The target is the HTH-type transcriptional regulator NsrR from Alicyclobacillus: MNLTLFTDYALRVLIYTANQPAGKLVQVDEIARVYGISRNHLTKAVHRLGQVGYLETVRGRGGGMRLAMPPNDIRIGDVVRDGRRLRRSGVLCER

The starting design is a 79-residue minibinder: DEEEEEEEDMKEILKLLADFFEEQIKKAKSKRKRRRIKRLERKFIDKMYRVLSKGDPTLSDIMKIYAEAIYEVTKVMRQ

In silico complex, binder last:
């Protein structure tokens, strides 16, 4: 997977999701349609963002995704470099 | 070092916005639409650059500019 391409998709997902009305769960299909992105690539980005703690996903009918943390807490440098997102949330910084 | 990393972060964000506009220019069917989208690109790249110049940007800093850019381009494309 090309890191630059992943970063692009990750940022687009975060930006779109952050701009939705409070409480709205976002569907992957919405984002794919808006940006004209392959659903497969977008799904990989969404999965990774969930793993690192930027997104929260809700399964089932009426489900979707939303930010797991406030936009003010999501530093773009961390998203780009993929390594800084866990400093506040985990013991990884304290070894 | 950190200043160099911050400059690289800013370049990536600006590139993302520019790529969005270039994708829309490629889709535009008329020279008039392409010119209008190019004007929007210059406008929103300048806006984004000013916001990013504060350093260490967050999602909150960039999200509204992107939303406005998408909205304005969508209006041009639907005409």
């Amino acid at each position: 997977m090309n890191l630059t391409l992943f970063t692009d998709y990750a940022l687009r997902v975060l930006i779109y999701t952050a701009n939705q009305p409070a409480g709205k769960l976002v569907q992957v299909d919405e984002i794919a349609r808006v940006y004209g992105i392959s659903r497969n690539h977008l799904t990989k980005a969404v999965h990774r963002l969930g793993q690192v703690g930027y997104l929260e996903t809700v399964r089932g009918r009426g489900g979707g995704m939303r930010l797991a943390m406030p936009p003010n807490d999501i530093r773009i440098g961390d998203v780009v470099r993929d390594g800084r997102r866990l400093r506040r949330s985990g013991v990884l910084c304290e070894r | 070092d950190e200043e160099e990393e911050e400059e690289e972060d800013m370049k990536e964000i600006l590139k993302l916005l520019a790529d969005f506009f270039e994708e829309q220019i490629k889709k535009a069917k008329s020279k008039r639409k392409r010119r209008r989208i190019k004007r929007l690109e210059r406008k929103f790249i300048d806006k984004m650059y000013r916001v990013l110049s504060k350093g260490d940007p967050t999602l909150s800093d960039i999200m509204k500019i992107y939303a406005e850019a998408i909205y304005e381009v969508t209006k041009v494309m639907r005409q």

The site is mostly helical. On the target, Leu11, Leu14, Ile15, Ala18, Leu67, Pro71, Ile74, Ile76 and Val80 form a hydrophobic surface, with Tyr35 to one side and arginines at positions 12, 75, 81, 84, 87 and 88. The binder meets it with its first and third helices and the loop leading into the third. All structures and outcomes here are model predictions, untested by experiment.

The first trial combines L16H and L59R, and predicted binding strength shrinks drastically against the starting design. The binder's Leu16 had rested on target Asp8, Leu11 and Arg12, while Leu59 sat among target Leu14, Ile15, Ala18, Leu67, Pro71, Ile74 and Ile76. The variant has no reliable pose. Burying a charge in that greasy pocket is a likely cause, though the histidine may contribute.

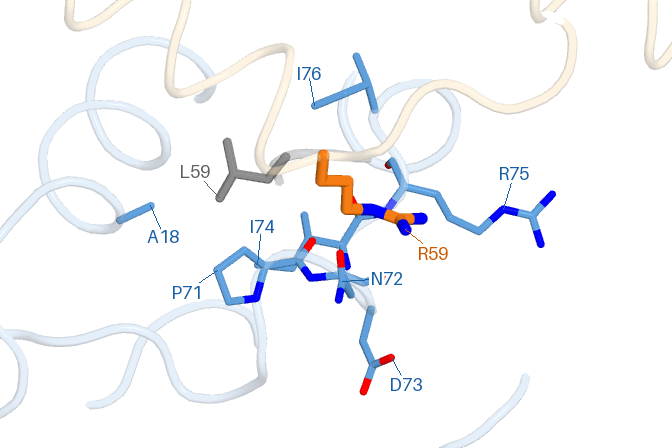
L59R, laid onto the earlier design's pose near target Ala18, Pro71, Ile74 and Ile76, with the old side chain gray, the new one orange and target residues blue. In every panel, a dashed line is a polar contact in that particular model; some don't hold up in repeat predictions, and the text doesn't count them.

Introduced together, I13T and L59A give a predicted affinity that is severely compromised. Binder Ile13 had leaned on target Ile76, which also borders Leu59. No dependable pose remains, plausibly because both swaps strip hydrophobic bulk from the same patch.

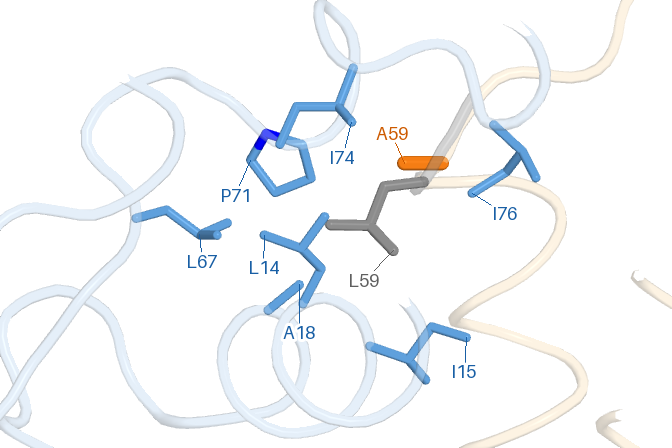
L59A among target Leu14, Ile15, Ala18, Leu67, Pro71, Ile74 and Ile76.

The variant with L16M and Y66H looks, in the model, like a far better binder than the start. Binder Met16 keeps the leucine's contacts with target Asp8, Leu11 and Arg12. His66 stays against target Ile15 and adds Tyr35, while binder Glu5 gains a salt bridge to target Arg84. A flexible methionine and a smaller ring may let the helices settle more closely, but their shares cannot be separated. This design becomes the current lead.

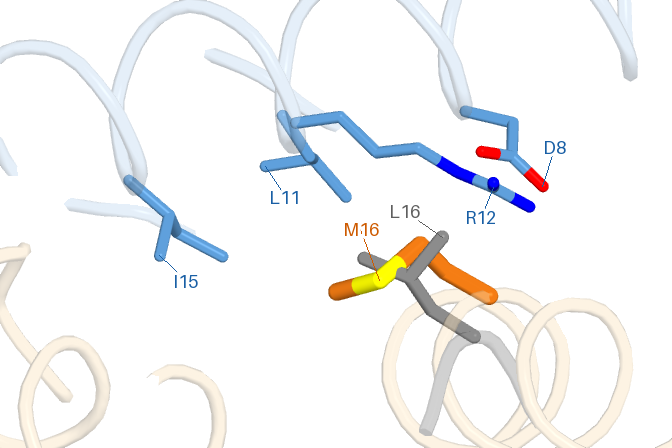
L16M beside target Asp8, Leu11, Arg12 and Ile15.

With P57Q and K64Y, predicted binding weakens. Binder Gln57 keeps the proline's backbone hydrogen bond to target Ile76, and position 64 only grazes target Asn19 either way. Binder Ile62, however, loses contact with target Ile15. Proline's rigidity may have helped position the third helix.

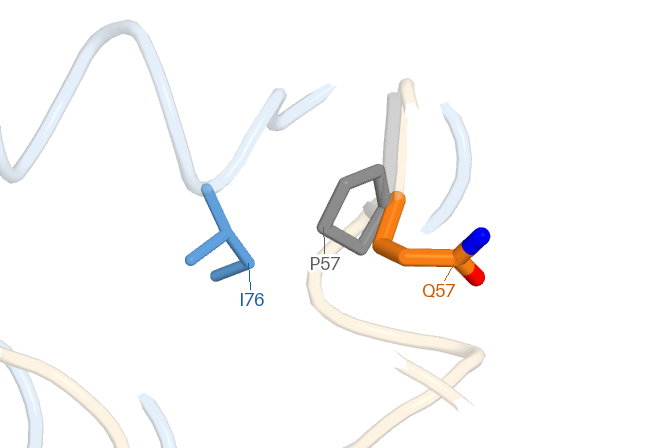
P57Q next to target Ile76.

K11R and D56N give an improved predicted affinity. Binder position 11 has no lasting target contact before or after, and Asn56 gives up the aspartate's salt bridge to target Arg75, now only brushing it. Elsewhere, binder Glu2 pairs with target Arg81. These contacts do not readily explain the gain, but they suggest the Arg75 bridge is dispensable. Both swaps join the current lead.

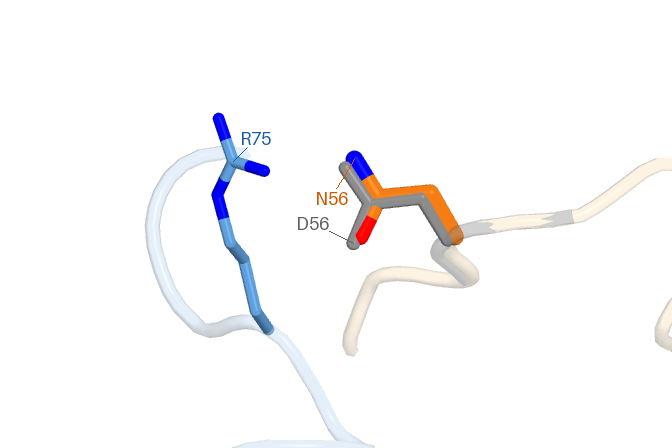
D56N beside target Arg75.

The F20L and L59F variant is predicted to be a far worse binder than the current lead. Binder Phe20 had lain against target Tyr35, and Leu59 had filled its pocket; now no pose is trustworthy. Phenylalanine is hydrophobic, so any problem at position 59 is probably one of shape, though the lost ring at 20 could also matter.

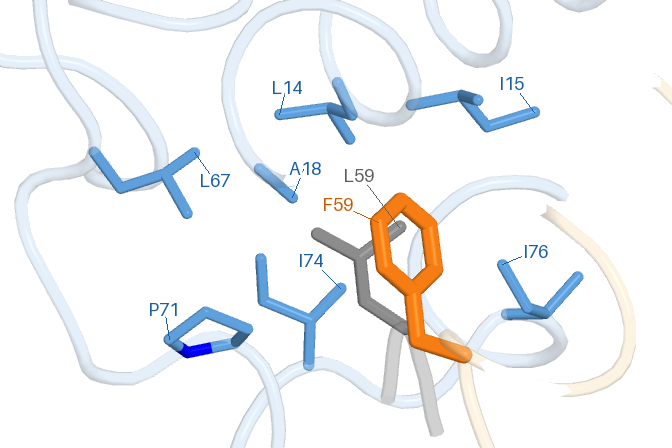
L59F among target Leu14, Ile15, Ala18, Leu67, Pro71, Ile74 and Ile76.

For E5Y with E8Q, computed binding strength falls sharply. Binder Glu5 had formed a salt bridge with target Arg84, and Glu8 with Arg84 and Arg88. Tyr5 now lies against target Arg81 and Gln8 still touches Arg84, but neither is charged. Binder Met16 adds contact with target Ile15, which apparently cannot offset the lost attraction to the arginines.

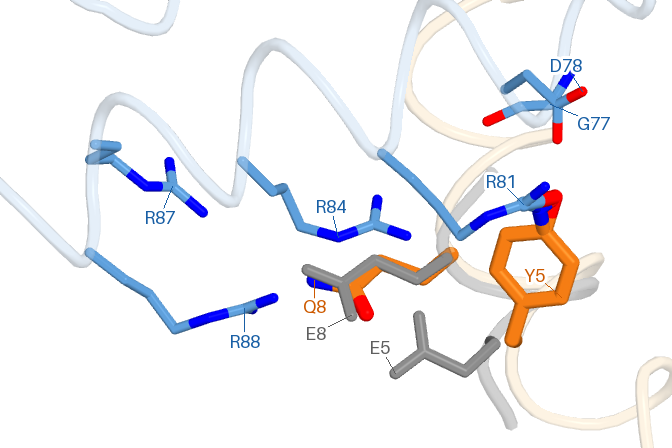
E5Y and E8Q near target Arg81, Arg84, Arg87 and Arg88.

I62Q and I70N leave the expected affinity badly compromised. Binder Ile62 had covered target Ile15 and Ile76, and Ile70 had met Tyr35. The model cannot place this variant with confidence. Amides want hydrogen-bond partners, so they are probably poor substitutes on these largely nonpolar surfaces.

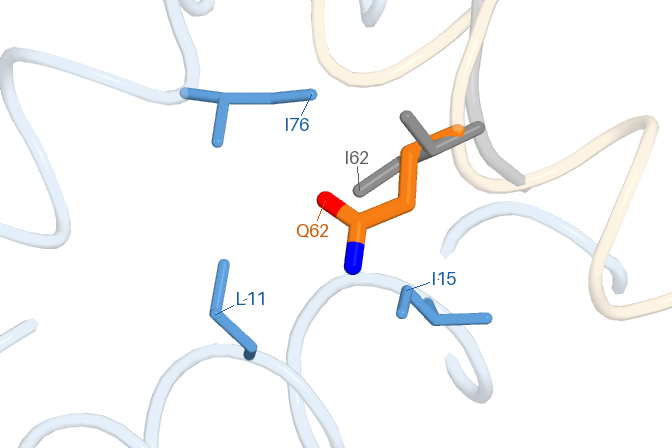
I62Q near target Leu11, Ile15 and Ile76.

The E23N and S60T variant is modelled as a worse binder than the current lead. Binder Asn23 loses the glutamate's salt bridge to target Arg12. Thr60 still touches target Pro71 and Asn72 and hydrogen-bonds to the latter's backbone, but loses the serine's main-chain bond to Pro71. Either loss could be responsible, despite a new bridge from binder Glu5 to target Arg88.

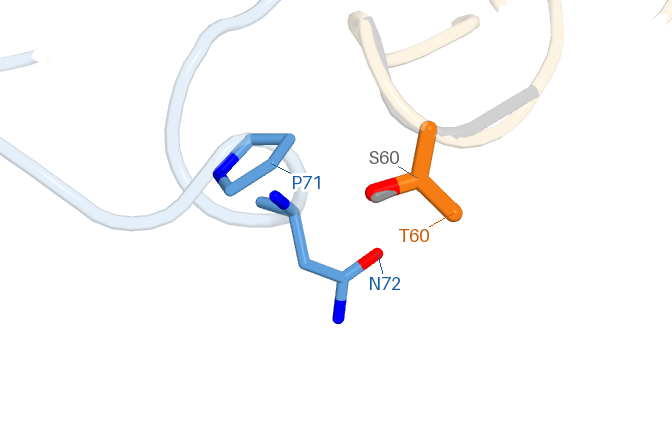
S60T beside target Pro71 and Asn72.

With E5S and E6K, predicted binding strength drops steeply. Binder Ser5 trades the salt bridge with target Arg84 for a hydrogen bond to Arg81, and Lys6 loses the glutamate's faint contact with Arg81. The bridges from binder Glu2 to Arg81 and Glu12 to Arg84 also vanish. Making this stretch less negative seems to loosen its whole charge network.

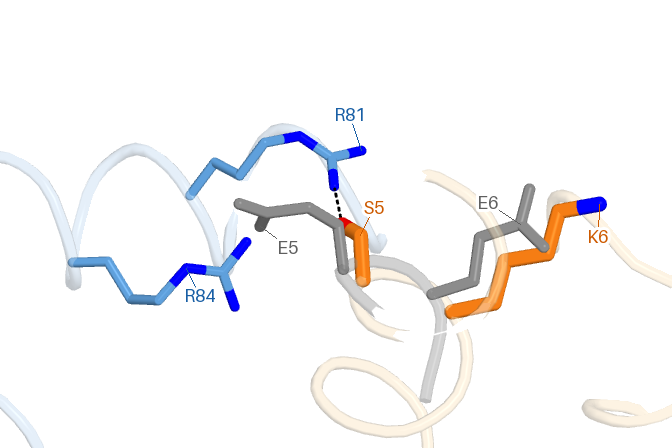
E5S and E6K near target Arg81 and Arg84.

K15E and K27R give a predicted affinity that is essentially conserved. Binder Lys15 had only skimmed target Thr4, and Glu15 finds no steady partner. Arg27 turns a glancing contact into hydrogen bonds with the backbone of target Tyr35 and Gly36. Such bonds at the rim compete with water and may be worth little. Neither swap is kept.

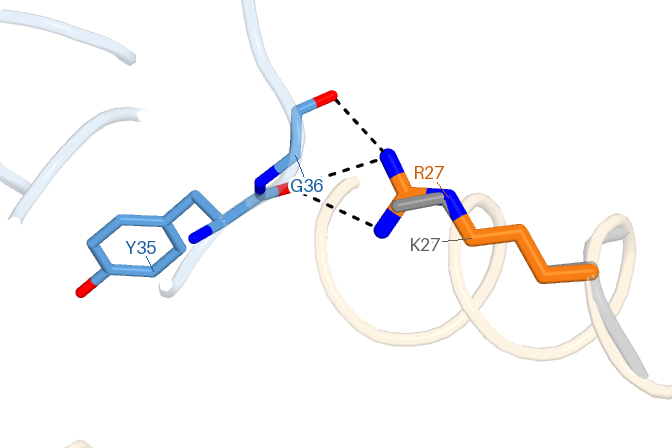
K27R beside target Tyr35 and Gly36.

The K15M and L59Y variant looks like a far worse binder in the model, with no credible pose. Binder Lys15 hardly touches the target and was just replaced without evident cost, so suspicion falls on Tyr59. It would bring both a bulky ring and a hydroxyl into the leucine's nonpolar pocket.

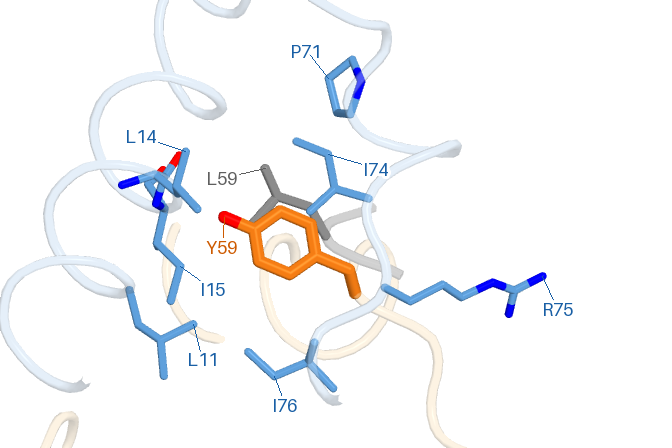
L59Y near target Leu11, Leu14, Ile15, Pro71, Ile74 and Ile76.

For M63A with A67R, predicted binding strength grows. Binder Met63 had touched target Ala18, Asn19 and Pro71; Ala63 meets Ile15 instead and keeps the backbone hydrogen bond to Asn19. Arg67 rests against Asn19, which the alanine scarcely reached. Binder Glu5 adds a backbone hydrogen bond to target Arg84, while Ile70 leaves target Tyr35 and Ser60 loses its bond to the Asn72 backbone. Trading bulk between these neighboring turns may seat the helix better. Both swaps enter the current lead.

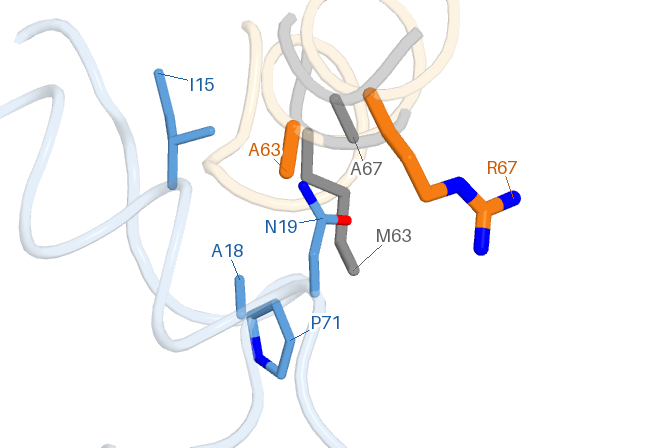
M63A and A67R near target Ile15, Ala18, Asn19 and Pro71.

E6K and F20Q compromise the predicted affinity. Binder Lys6 again loses the light touch on target Arg81, and Gln20 meets target Arg12 where the phenylalanine met Tyr35. Binder Glu2 and Asp9 lose contacts with Arg81, as in the earlier E6K variant, hinting that a nearby positive charge is disruptive. Losing the aromatic contact may add to the cost.

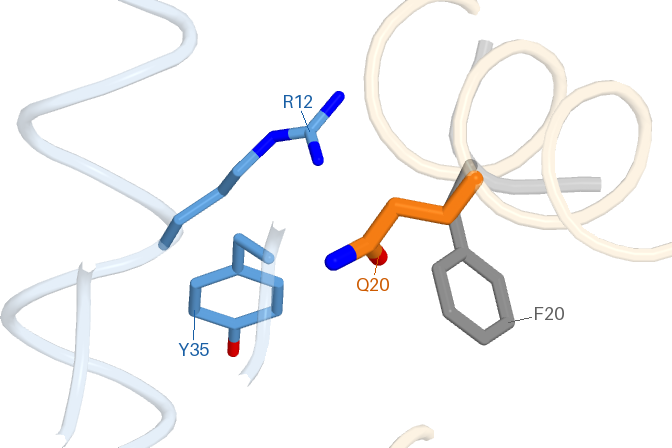
F20Q near target Arg12 and Tyr35.

The E8T and E12V variant is predicted to bind far worse than the current lead. Binder Glu8 had rested on target Arg84, while Glu12 touched Val80 and formed salt bridges with Arg84 and Arg87. Thr8 now just skims target Thr4, and Val12 lies against Thr4, Thr7 and Asp8. Binder Asp9 also loses target Arg81, and Ile13 exchanges target Ile76 for Leu11. Without these acids, the helix appears to slide away from the arginines.

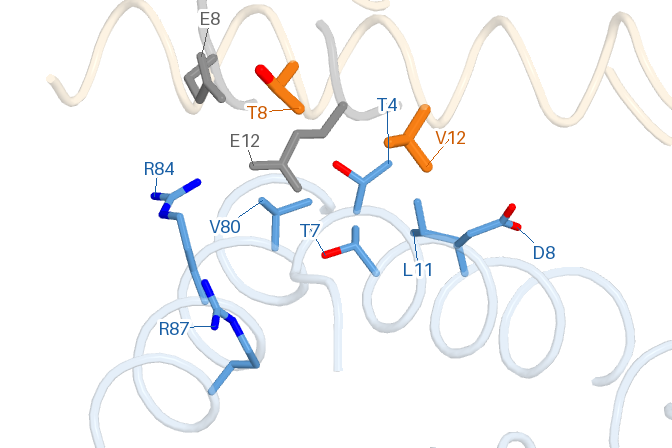
E12V and E8T near target Thr4, Thr7, Asp8, Val80, Arg84 and Arg87.

With E5Y and I13V, modelled binding strength shrinks greatly. Binder Tyr5 only grazes target Arg84, giving up the glutamate's salt bridge and backbone hydrogen bond. Val13, one carbon shorter than isoleucine, hardly reaches target Ile76 and Val80. The bridge from binder Glu2 to target Arg81 goes too, so both charge pairing and hydrophobic fit seem to suffer.

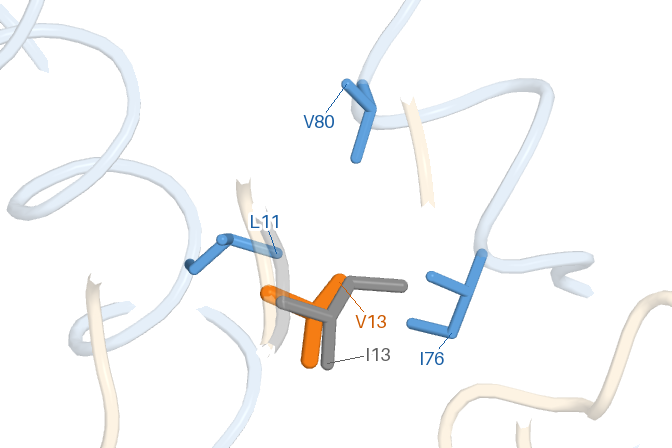
I13V near target Leu11, Ile76 and Val80.

I13V with N56R gives a reduced predicted affinity. Binder Val13 again falls short of firm contact with target Ile76 and Val80. Arg56 lies against target Arg75, replacing the hydrogen bond Asn56 makes in the current lead with an encounter between like charges. The loss is milder than with E5Y as the partner, which fits an important role for binder Glu5.

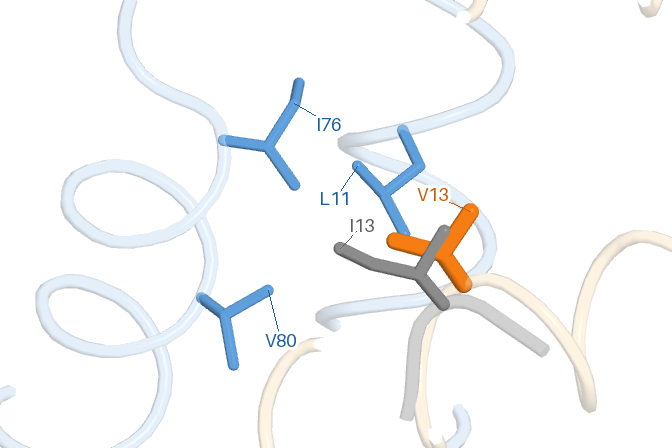
I13V beside target Leu11, Ile76 and Val80.

The D9L and S60T variant looks like a worse binder than the current lead in the prediction. Binder Leu9 touches target Ile76 and Val80 but forfeits the aspartate's salt bridges to Arg81 and Arg84. Thr60 keeps hydrogen bonding to target Asn72, yet again lacks the main-chain bond to Pro71. Binder Glu12 also comes close to the like-charged target Asp8. The added hydrophobic contact apparently does not repay these costs.

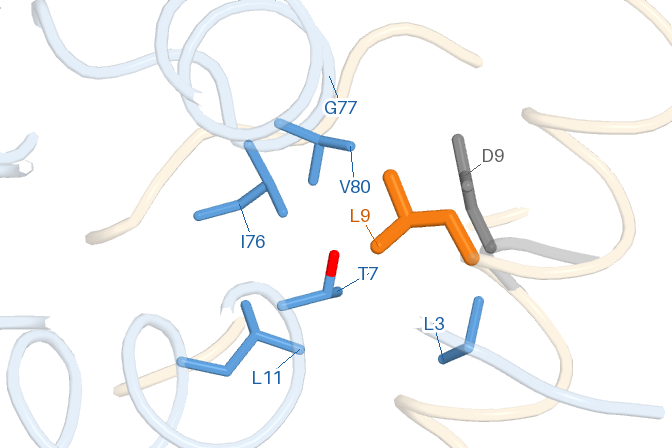
D9L near target Leu11, Ile76, Gly77 and Val80, with the old binder laid onto the new pose.

For E8N with L59F, predicted binding strength declines heavily. Binder Asn8 loses the glutamate's contact with target Arg84, and the salt bridges of Glu2 and Glu5 disappear. Phe59 occupies the pocket but loses target Leu67 and the backbone hydrogen bonds to Pro71 and Ile74. The ring may prop the binder's backbone away from the target, and new contacts from binder His66 and Ile70 to target Tyr35 do not make up the difference.

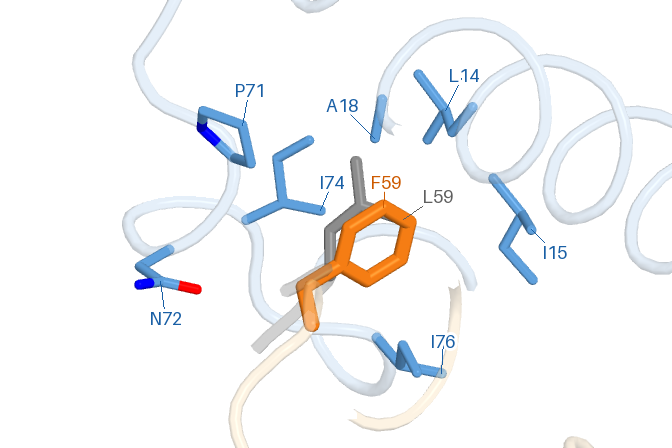
L59F among target Leu14, Ile15, Ala18, Pro71, Ile74 and Ile76.

The best design overall carries K11R, L16M, D56N, M63A, Y66H and A67R. It has a confidently modelled interface and is predicted to bind far better than the start: DEEEEEEEDMREILKMLADFFEEQIKKAKSKRKRRRIKRLERKFIDKMYRVLSKGNPTLSDIAKIHREAIYEVTKVMRQ

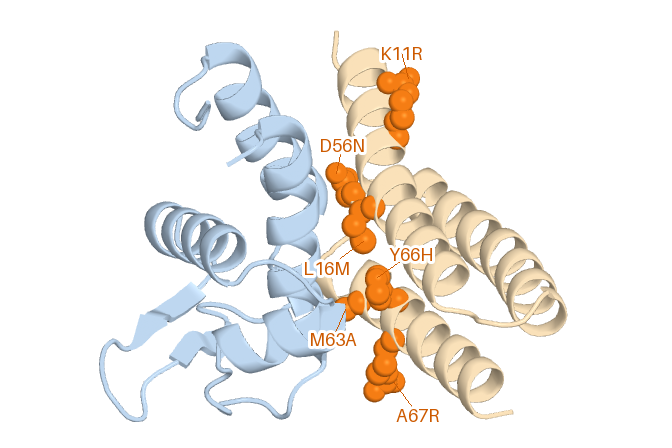
The whole final complex, with the target pale blue, the binder pale orange and side chains that differ from the start as orange spheres.

Because swaps always came in pairs, the lessons for single positions are inferences. The predictions favor leucine at binder position 59, filling the pocket around target Leu14, Ile15, Ile74 and Ile76 while its backbone bonds to Pro71 and Ile74. Every variant with a smaller, aromatic or charged residue there is predicted to bind far worse. Around it, they favor the binder's Pro57 and Ser60 for backbone pairing, Ile13 and Ile62 for covering target Ile76, and Met16, Phe20 and His66 for the surface spanning target Leu11, Ile15 and Tyr35. A small residue at binder position 63 with arginine at 67 suits the area near target Asn19, and neutral asparagine serves at 56.

The predictions also favor an acidic first helix, with the binder's Glu2, Glu5, Glu8, Asp9 and Glu12 facing target Arg81, Arg84 and Arg87, and Glu23 facing Arg12. They argue against neutralizing these acids, placing lysine among them, or making the hydrophobic contacts around target Ile76 shorter or more polar.